Mutations in a minibinder against a bacterial rhodanese domain-containing protein

Target, a bacterial rhodanese domain-containing protein: MSLKNITPEQAKQILESDGTAVYIDVRTEPEFVNGHVPKAVNIPVVWPDPATRQMKPNPDFVNVVSAHFSKGKRIIVGCQAGGRSQFAAELLTQDGFEDVSNMQGGFGGARDPMGRVIAPGWSQLGFPVEMESPPDRSYASLQKNVG

Starting binder: NELEEILRELREILENRGGFSTPEMFALFLRFAKAYRDTRDEEDEEIYKEIIEIMRELFERMGIFD

Backbone model:
């Protein structure tokens, strides 16, 4: 199995032309509410521990995705820079999801240690950004509807 | 017990400086996710915490949190 990587331009075209595709934002809830791809759903793949502030894996990630989307769903995953979403895409593919793409550069863009952009992000390209978290697409709502 | 087996495997990986593979970690994470979904036993709270903490350490080594 090979990971499908797409650019934000390609992701935008898919989302605009294929109403059955979904964008899953795998960033934390605070990141999501401060700006995300329009119509995205938020299912974090890692989460900060509120007591220690350490990032920890979300053991429900695959369970929540599976509760809301069939294995044949066209899924684009994205995070802030592309690393978390690459992991998320590989997890979903290994769990049997058939059409998963990772958006390279994520929402905010990937940078080298010098701060230079090595892969532009959705927001850096000036694409539309939705704010806040609509009730039906927030992680709080999606995790409650798992079962 | 599946949770105890997952924990044993994770402890072995954490102690084995020779490494582990990304596919092996994905498989363990998926096994844990299934067990986590299926369990309703509050007595397993401590084993969940230990599994999550070891996975956090291993994911950090893999650069997942970037």
């Amino acid at each position: 199995m090979s990971l499908k990587n797409i650019t934000p331009e390609q992701a935008k075209q898919i989302l605009e032309s294929d109403g059955t595709a979904v964008y899953i934002d795998v960033r934390t809830e605070p990141e999501f509410v401060n700006g995300h791809v329009p119509k995205a759903v938020n299912i974090p793949v890692v989460w900060p521990d509120p007591a220690t502030r350490q990032m920890k894996p979300n053991p429900d990630f695959v369970n929540v995705v599976s509760a809301h989307f069939s294995k044949g769903k066209r899924i684009i995953v994205g995070c802030q820079a592309g690393g978390r979403s690459q992991f998320a895409a590989e997890l979903l593919t290994q769990d049997g999801f058939e059409d998963v793409s990772n958006m390279q550069g994520g929402f905010g863009g990937a940078r080298d240690p010098m701060g230079r952009v090595i892969a532009p992000g959705w927001s850096q390209l000036g694409f539309p950004v939705e704010m806040e978290s609509p009730p039906d697409r927030s992680y709080a709502s999606l995790q409650k509807n798992v079962g | 017990n599946e949770l105890e087996e997952i924990l044993r495997e994770l402890r072995e990986i954490l102690e084995n400086r020779g490494g582990f593979s990304t596919p092996e970690m994905f498989a363990l994470f998926l096994r844990f996710a299934k067990a986590y979904r299926d369990t309703r036993d509050e007595e397993d709270e401590e084993i969940y915490k230990e599994i999550i903490e070891i996975m956090r350490e291993l994911f950090e080594r893999m650069g997942i949190f970037d």

All structures were modelled, and every effect on binding is a prediction drawn from them, not a measurement.

Candidate 1. When Tyr36 to Asp and Glu53 to Val were introduced into the starting binder, predicted binding was greatly weakened. Tyr36, in the binder's second helix, had rested against target Pro59 and Asp60, while Glu53, in the third helix, had only grazed target Gln54. The candidate could not be placed reliably on the target. Repulsion between the new carboxylate and target Asp60 was a plausible cause, although neither mutation was tested alone.

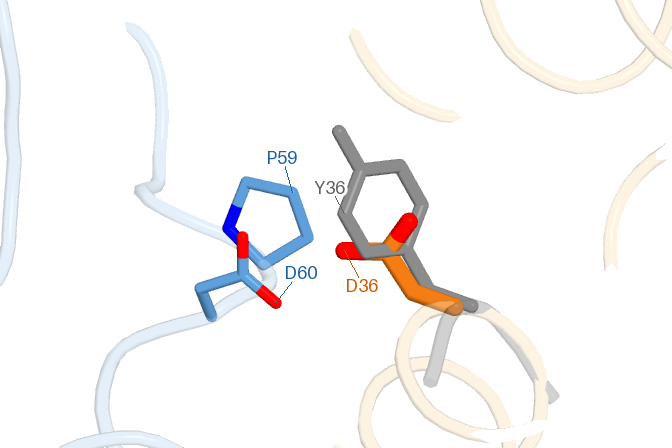
Tyr36 to Asp, laid onto the earlier design's pose, with the old side chain in gray, the new one in orange and target Pro59 and Asp60 in blue. In every panel, a dashed line is a polar contact in that particular model; the text counts only contacts that most of the models share.

Candidate 2. Computation for Arg56 to Ser and Phe65 to Ile gave essentially unaltered binding. In the third helix, Ser56 kept the arginine's contacts with target Gln54 and Lys56 and hydrogen-bonded to the backbone of target Met55. In the C-terminal loop, Ile65 retained target Met55 but lost target Val46 and Lys56. New contacts, including binder Phe59 with target Val46, may have compensated. The starting binder remained the current lead.

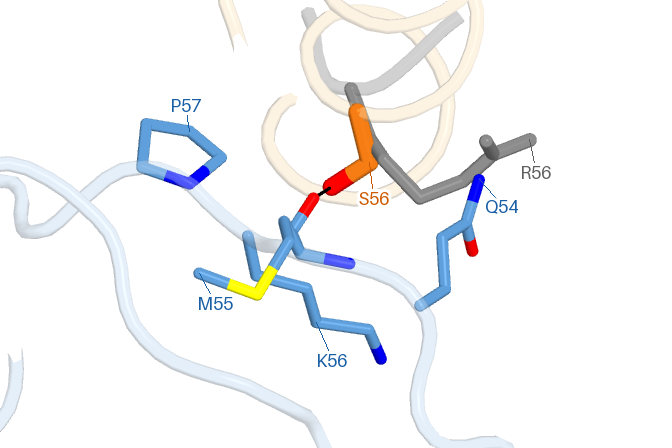
Arg56 to Ser beside target Gln54, Met55, Lys56 and Pro57.

Candidate 3. After Phe29 to Tyr, Ala33 to Asn, Arg56 to Tyr and Phe65 to Met, the binder was predicted to bind more loosely. Phe29, in the second helix, had lain against target Pro57, Pro59 and Leu91, and the backbone of binder Ala33 had hydrogen-bonded to target Asn63. Added polar groups may have suited this largely nonpolar patch poorly, but no dependable model of the complex emerged and no single mutation could be blamed.

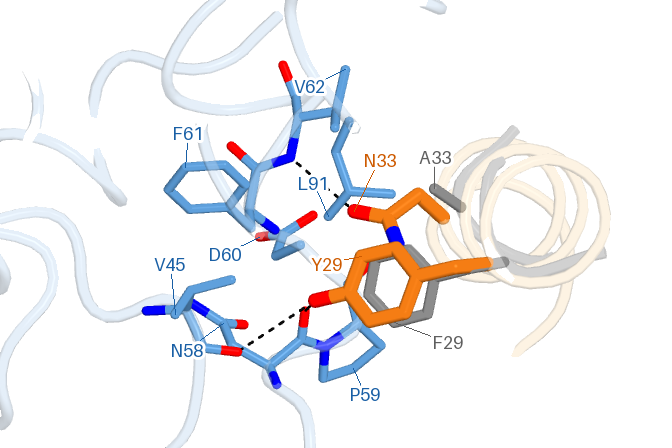
Phe29 to Tyr and Ala33 to Asn, with target residues including Pro59, Val62 and Leu91.

Candidate 4. The predicted effect of Ala27 to Lys on binding was neutral. Both side chains at this second-helix position only brushed target Gln94, suggesting that it lay far enough to the edge to accept a long, charged residue. The mutation was not kept.

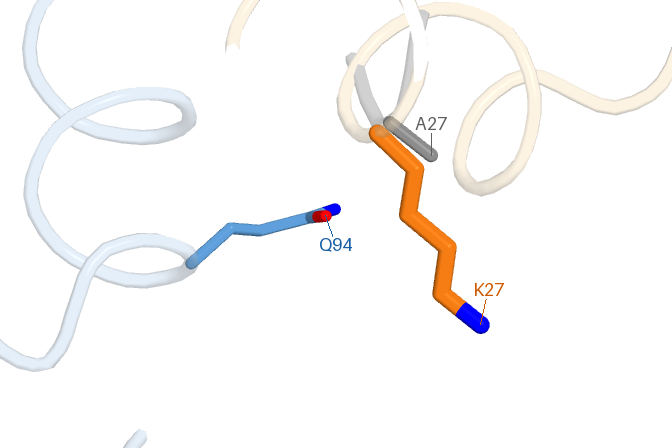
Ala27 to Lys beside target Gln94.

Candidate 5. When Ile64 to Val was introduced into the current lead, predicted binding improved. The shorter loop side chain still touched target Phe87. Binder Met62 now met that ring too, and binder Phe59 reached target Val46, although binder Phe65 lost target Lys56. Removing one carbon may have let the neighbouring hydrophobic residues settle closer. This candidate became the current lead.

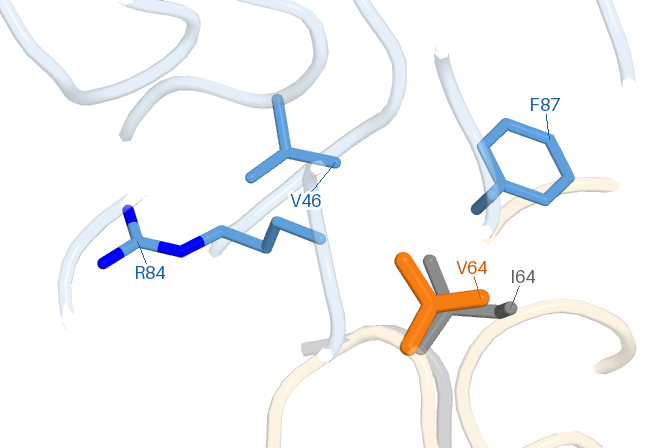
Ile64 to Val with target Val46, Arg84 and Phe87.

Candidate 6. Computation for Pro23 to Lys, Phe26 to Val, Tyr36 to Gln and Arg40 to Lys indicated little change in binding. Val26 retained the phenylalanine's contacts with target Phe87, Glu90, Leu91 and Gln94, and Gln36 gained a hydrogen bond to target Asp60. However, binder position 40 lost its salt bridge to that aspartate, and positions 23 and 33 lost backbone hydrogen bonds to target Gln94 and Asn63, respectively. Gains and losses may have cancelled, and the lead was unchanged.

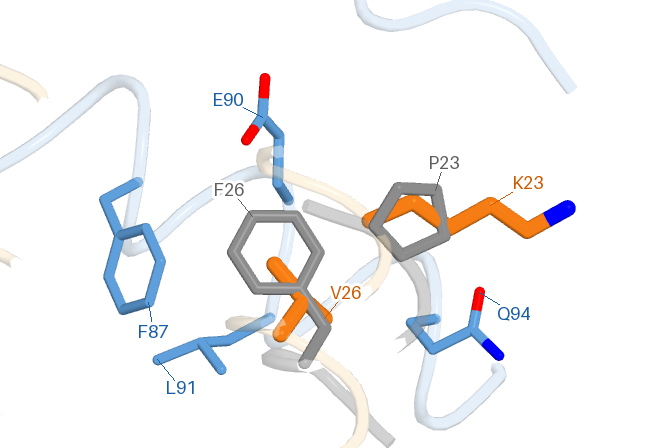
Phe26 to Val and Pro23 to Lys with target Phe87, Glu90, Leu91 and Gln94.

Candidate 7. After Tyr36 to Gln and Met62 to Gln, the binder was expected to bind far more loosely. Its position on the target became uncertain. Because Gln36 had been tolerated in candidate 6, suspicion fell on position 62, at the end of the third helix, where a polar amide replaced a methionine that had leaned on target Phe87. That mutation was not tested separately.

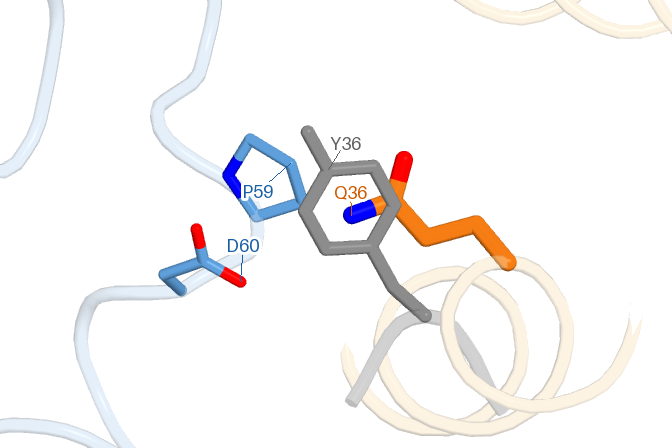
Tyr36 to Gln beside target Pro59 and Asp60.

Candidate 8. The computed effect of binder Met55 to Ile was negative for binding. The methionine, in the third helix, had scarcely reached target Pro57, whereas the isoleucine sat against it. The contacts therefore did not explain the result, and the candidate was set aside.

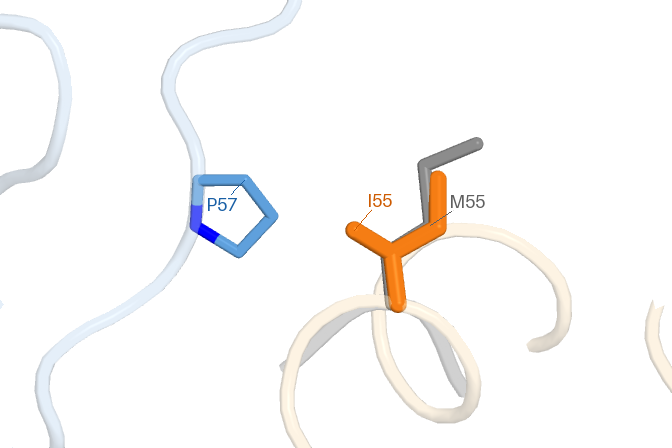
Binder Met55 to Ile beside target Pro57.

Candidate 9. When Pro23 to Gln and Arg37 to Thr were introduced into the current lead, predicted binding was weakened. Gln23 lacked the proline's backbone hydrogen bond to target Gln94. Arg37 had lain against target Asn63, which the short threonine hardly reached, and binder Ala33 lost its hydrogen bond to the same residue. Loss of polar contacts at both ends of the second helix probably contributed.

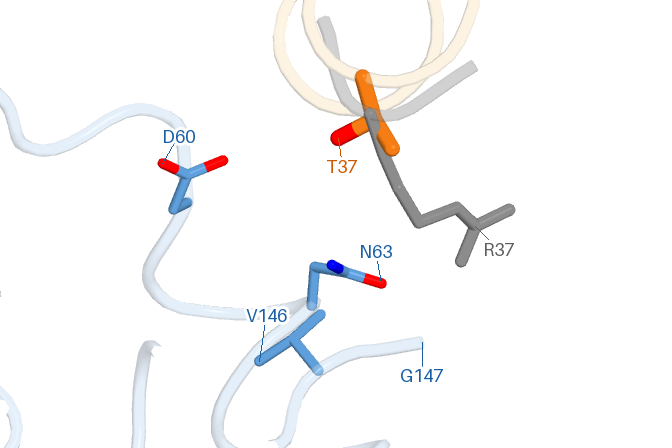
Arg37 to Thr with target Asp60, Asn63, Val146 and Gly147.

Candidate 10. Computation for Phe26 to Met, Phe29 to Arg, Leu30 to Val and Phe59 to Tyr gave much weaker binding. The original residues had together covered a hydrophobic surface that included target Val46, Pro57, Val62, Phe87 and Leu91. No trustworthy arrangement was found for the candidate. Burying a charge at binder position 29 was one likely cost, though the other mutations could also have disturbed the fit.

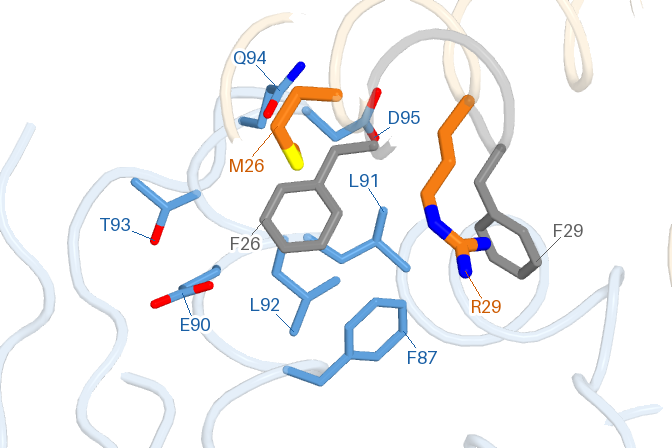
Phe29 to Arg and Phe26 to Met, laid onto the earlier design's pose, with target residues including Phe87, Glu90, Leu91 and Gln94.

Candidate 11. After Pro23 to Leu, Leu30 to Trp, Ala33 to Thr and Val64 to Trp, the binder was predicted to bind much more loosely. Leu30 had nestled among target Val62, Leu91, Gln94 and Asp95, Ala33 had adjoined target Asn63, and Val64 had touched target Phe87. Every replacement added bulk, which suggested crowding, but the modelled complex was too uncertain to confirm it.

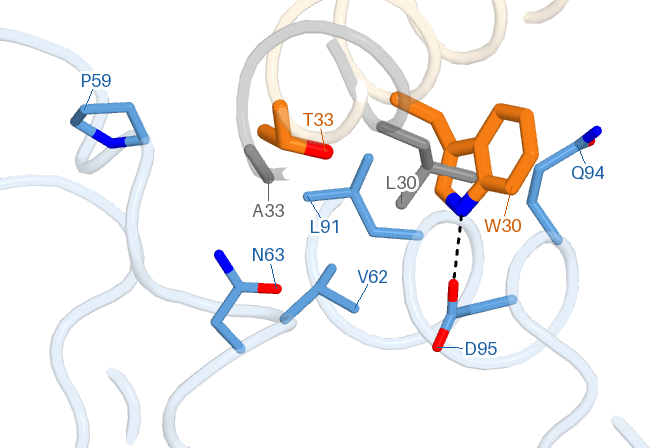
Leu30 to Trp and Ala33 to Thr, with target residues including Val62, Asn63, Leu91 and Asp95.

Candidate 12. The predicted effect of Leu30 to Phe and Glu53 to Asp on binding was strongly negative. No reliable binding mode remained. As in candidate 11, an aromatic ring may have been too large for the leucine's site beside target Val62 and Leu91. Shortening binder Glu53 could also have broken the salt bridge it made with target Lys56 in the current lead.

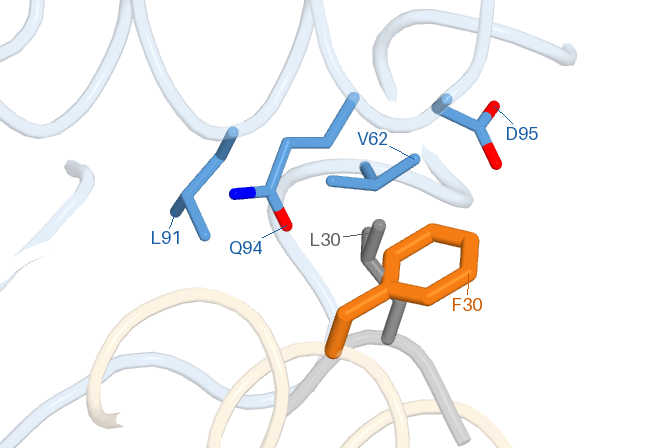
Leu30 to Phe with target Val62, Leu91, Gln94 and Asp95.

Candidate 13. When Thr22 to Arg, Met25 to Leu, Phe26 to Val and Met55 to Ile were introduced into the current lead, predicted binding improved. Thr22, early in the second helix, had made no lasting contact, whereas Arg22 formed a salt bridge with target Glu90. Leu25 and Val26 preserved their predecessors' contacts, Ile55 met target Pro57, and binder Phe29 gained target Phe87. These gains apparently outweighed the loss of backbone hydrogen bonds from binder Pro23 and Ala33. No mutation could be credited individually, and Ile55 had been unfavorable alone, so context may have mattered. All four were carried forward.

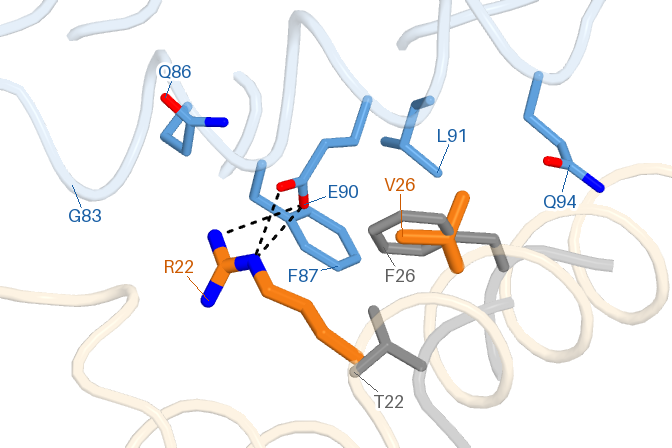
Phe26 to Val and Thr22 to Arg, with target residues including Phe87, Glu90, Leu91 and Gln94.

Candidate 14. Computation for Ala33 to Gly and Tyr36 to Gln gave tighter binding. Gly33 restored the backbone hydrogen bond to target Asn63, perhaps because losing the methyl group allowed a closer approach. Gln36 kept the tyrosine's contact with target Pro59 and added a hydrogen bond to target Asp60, a natural acceptor for an amide. Binder Arg37 also gained contact with target Val146 and a hydrogen bond to its backbone. Both mutations entered the current lead.

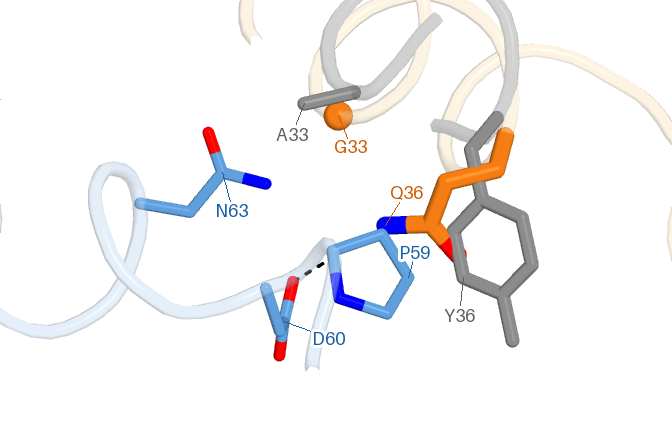
Tyr36 to Gln and Ala33 to Gly with target Pro59, Asp60 and Asn63.

Candidate 15. After Arg37 to Phe, Ile52 to Met, Phe59 to Val and Asp66 to Ile, the binder was expected to bind more loosely. Phe37 lost all of the arginine's interactions, including a salt bridge with target Asp60, and binder Gln36 also disengaged. Met52 kept the isoleucine's contacts, but the small Val59 lost target Val46 and Pro57, and Ile66 lacked the earlier backbone hydrogen bond to target Gly83. Any of these losses could have contributed.

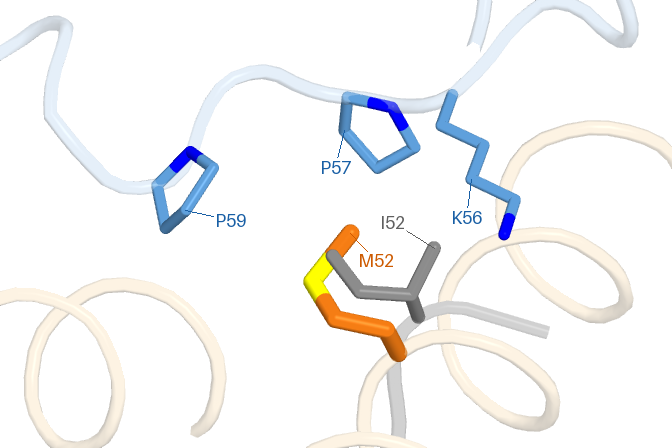
Ile52 to Met with target Lys56, Pro57 and Pro59.

Candidate 16. The modelled effect of Arg37 to Pro on binding was negative. Proline retained none of the arginine's interactions with target Asp60, Asn63 and Val146. Binder Gln36 and Asp66 also lost their hydrogen bonds to the target. Besides removing the positive charge, proline may have distorted the end of the helix, since it has no backbone amide hydrogen to donate.

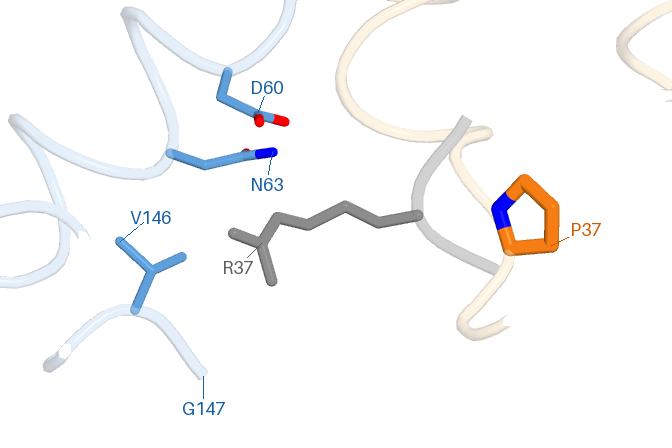
Arg37 to Pro with target Asp60, Asn63, Val146 and Gly147.

Candidate 17. When Leu25 to Ser, Gln36 to Phe, Ile55 to Ser and Phe59 to Ile were introduced into the current lead, predicted binding was weakened. Ser25 lost target Phe87, Ser55 only skimmed target Pro57, and Ile59 no longer reached target Val46. Phe36 lay against target Pro59 and Asp60 but could not replace the glutamine's hydrogen bond. Thinner hydrophobic coverage and the missing bond were both plausible causes.

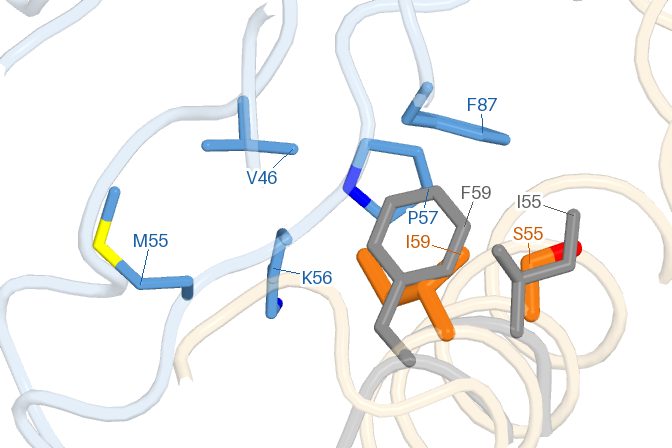
Phe59 to Ile and Ile55 to Ser, with target residues including Val46, Pro57 and Phe87.

Candidate 18. Computation for Gln36 to Arg gave weaker binding. Although its charge complemented target Asp60, Arg36 made no persistent contact, forfeiting the glutamine's interactions with target Pro59 and Asp60. Binder Arg37 also lost its salt bridge and its hold on target Val146. The adjacent arginines may have repelled or crowded each other.

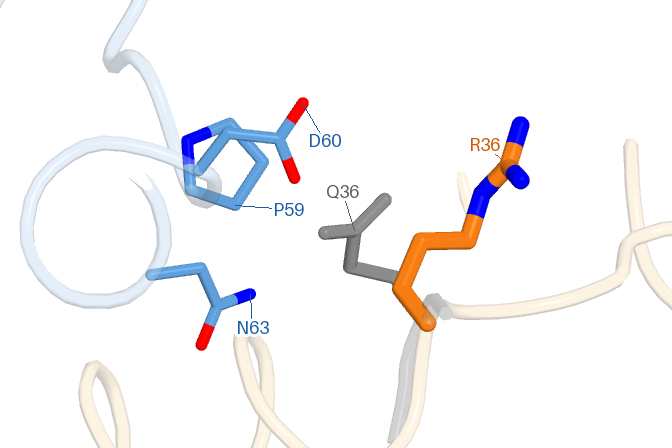
Gln36 to Arg with target Pro59, Asp60 and Asn63.

Candidate 14 was the best design overall, with a confidently modelled interface and far better predicted binding than the starting binder. It carried Thr22 to Arg, Met25 to Leu, Phe26 to Val, Ala33 to Gly, Tyr36 to Gln, Met55 to Ile and Ile64 to Val.

Final binder: NELEEILRELREILENRGGFSRPELVALFLRFGKAQRDTRDEEDEEIYKEIIEIIRELFERMGVFD

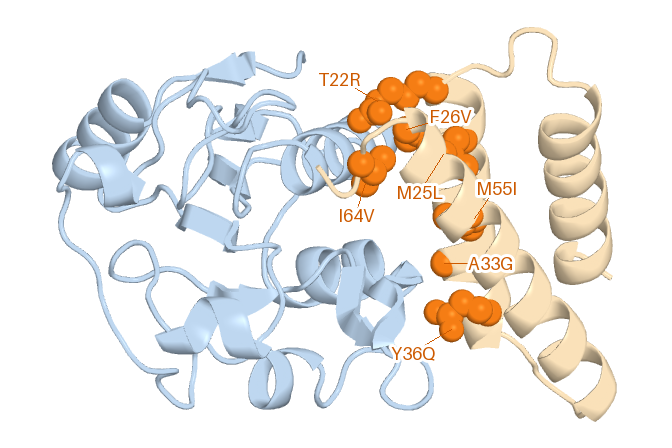
The final complex, with the target in pale blue, the binder in pale orange and side chains that differ from the start as orange spheres.

The predictions favored a hydrophobic binder face over target Val46, Pro57, Pro59, Phe87 and Leu91. It was built around the rings of binder Phe29 and Phe59, supported by aliphatic side chains at positions 25, 26, 30, 52 and 55. Valine was preferred to isoleucine at position 64. Around this core, the predictions favored specific polar pairs: binder Arg22 with target Glu90, binder Glu53 with target Lys56, and binder Gln36 and Arg37 with target Asp60. A very small residue at position 33 suited the backbone approach to target Asn63.

Single mutations argued against arginine at binder position 36 and proline at 37, while isoleucine at 55 was accepted only alongside other changes. Less directly, because they came in combinations, the predictions disfavored an acid at 36, polar or charged groups at 29 and 62, aromatic bulk at 30, and smaller side chains at 59.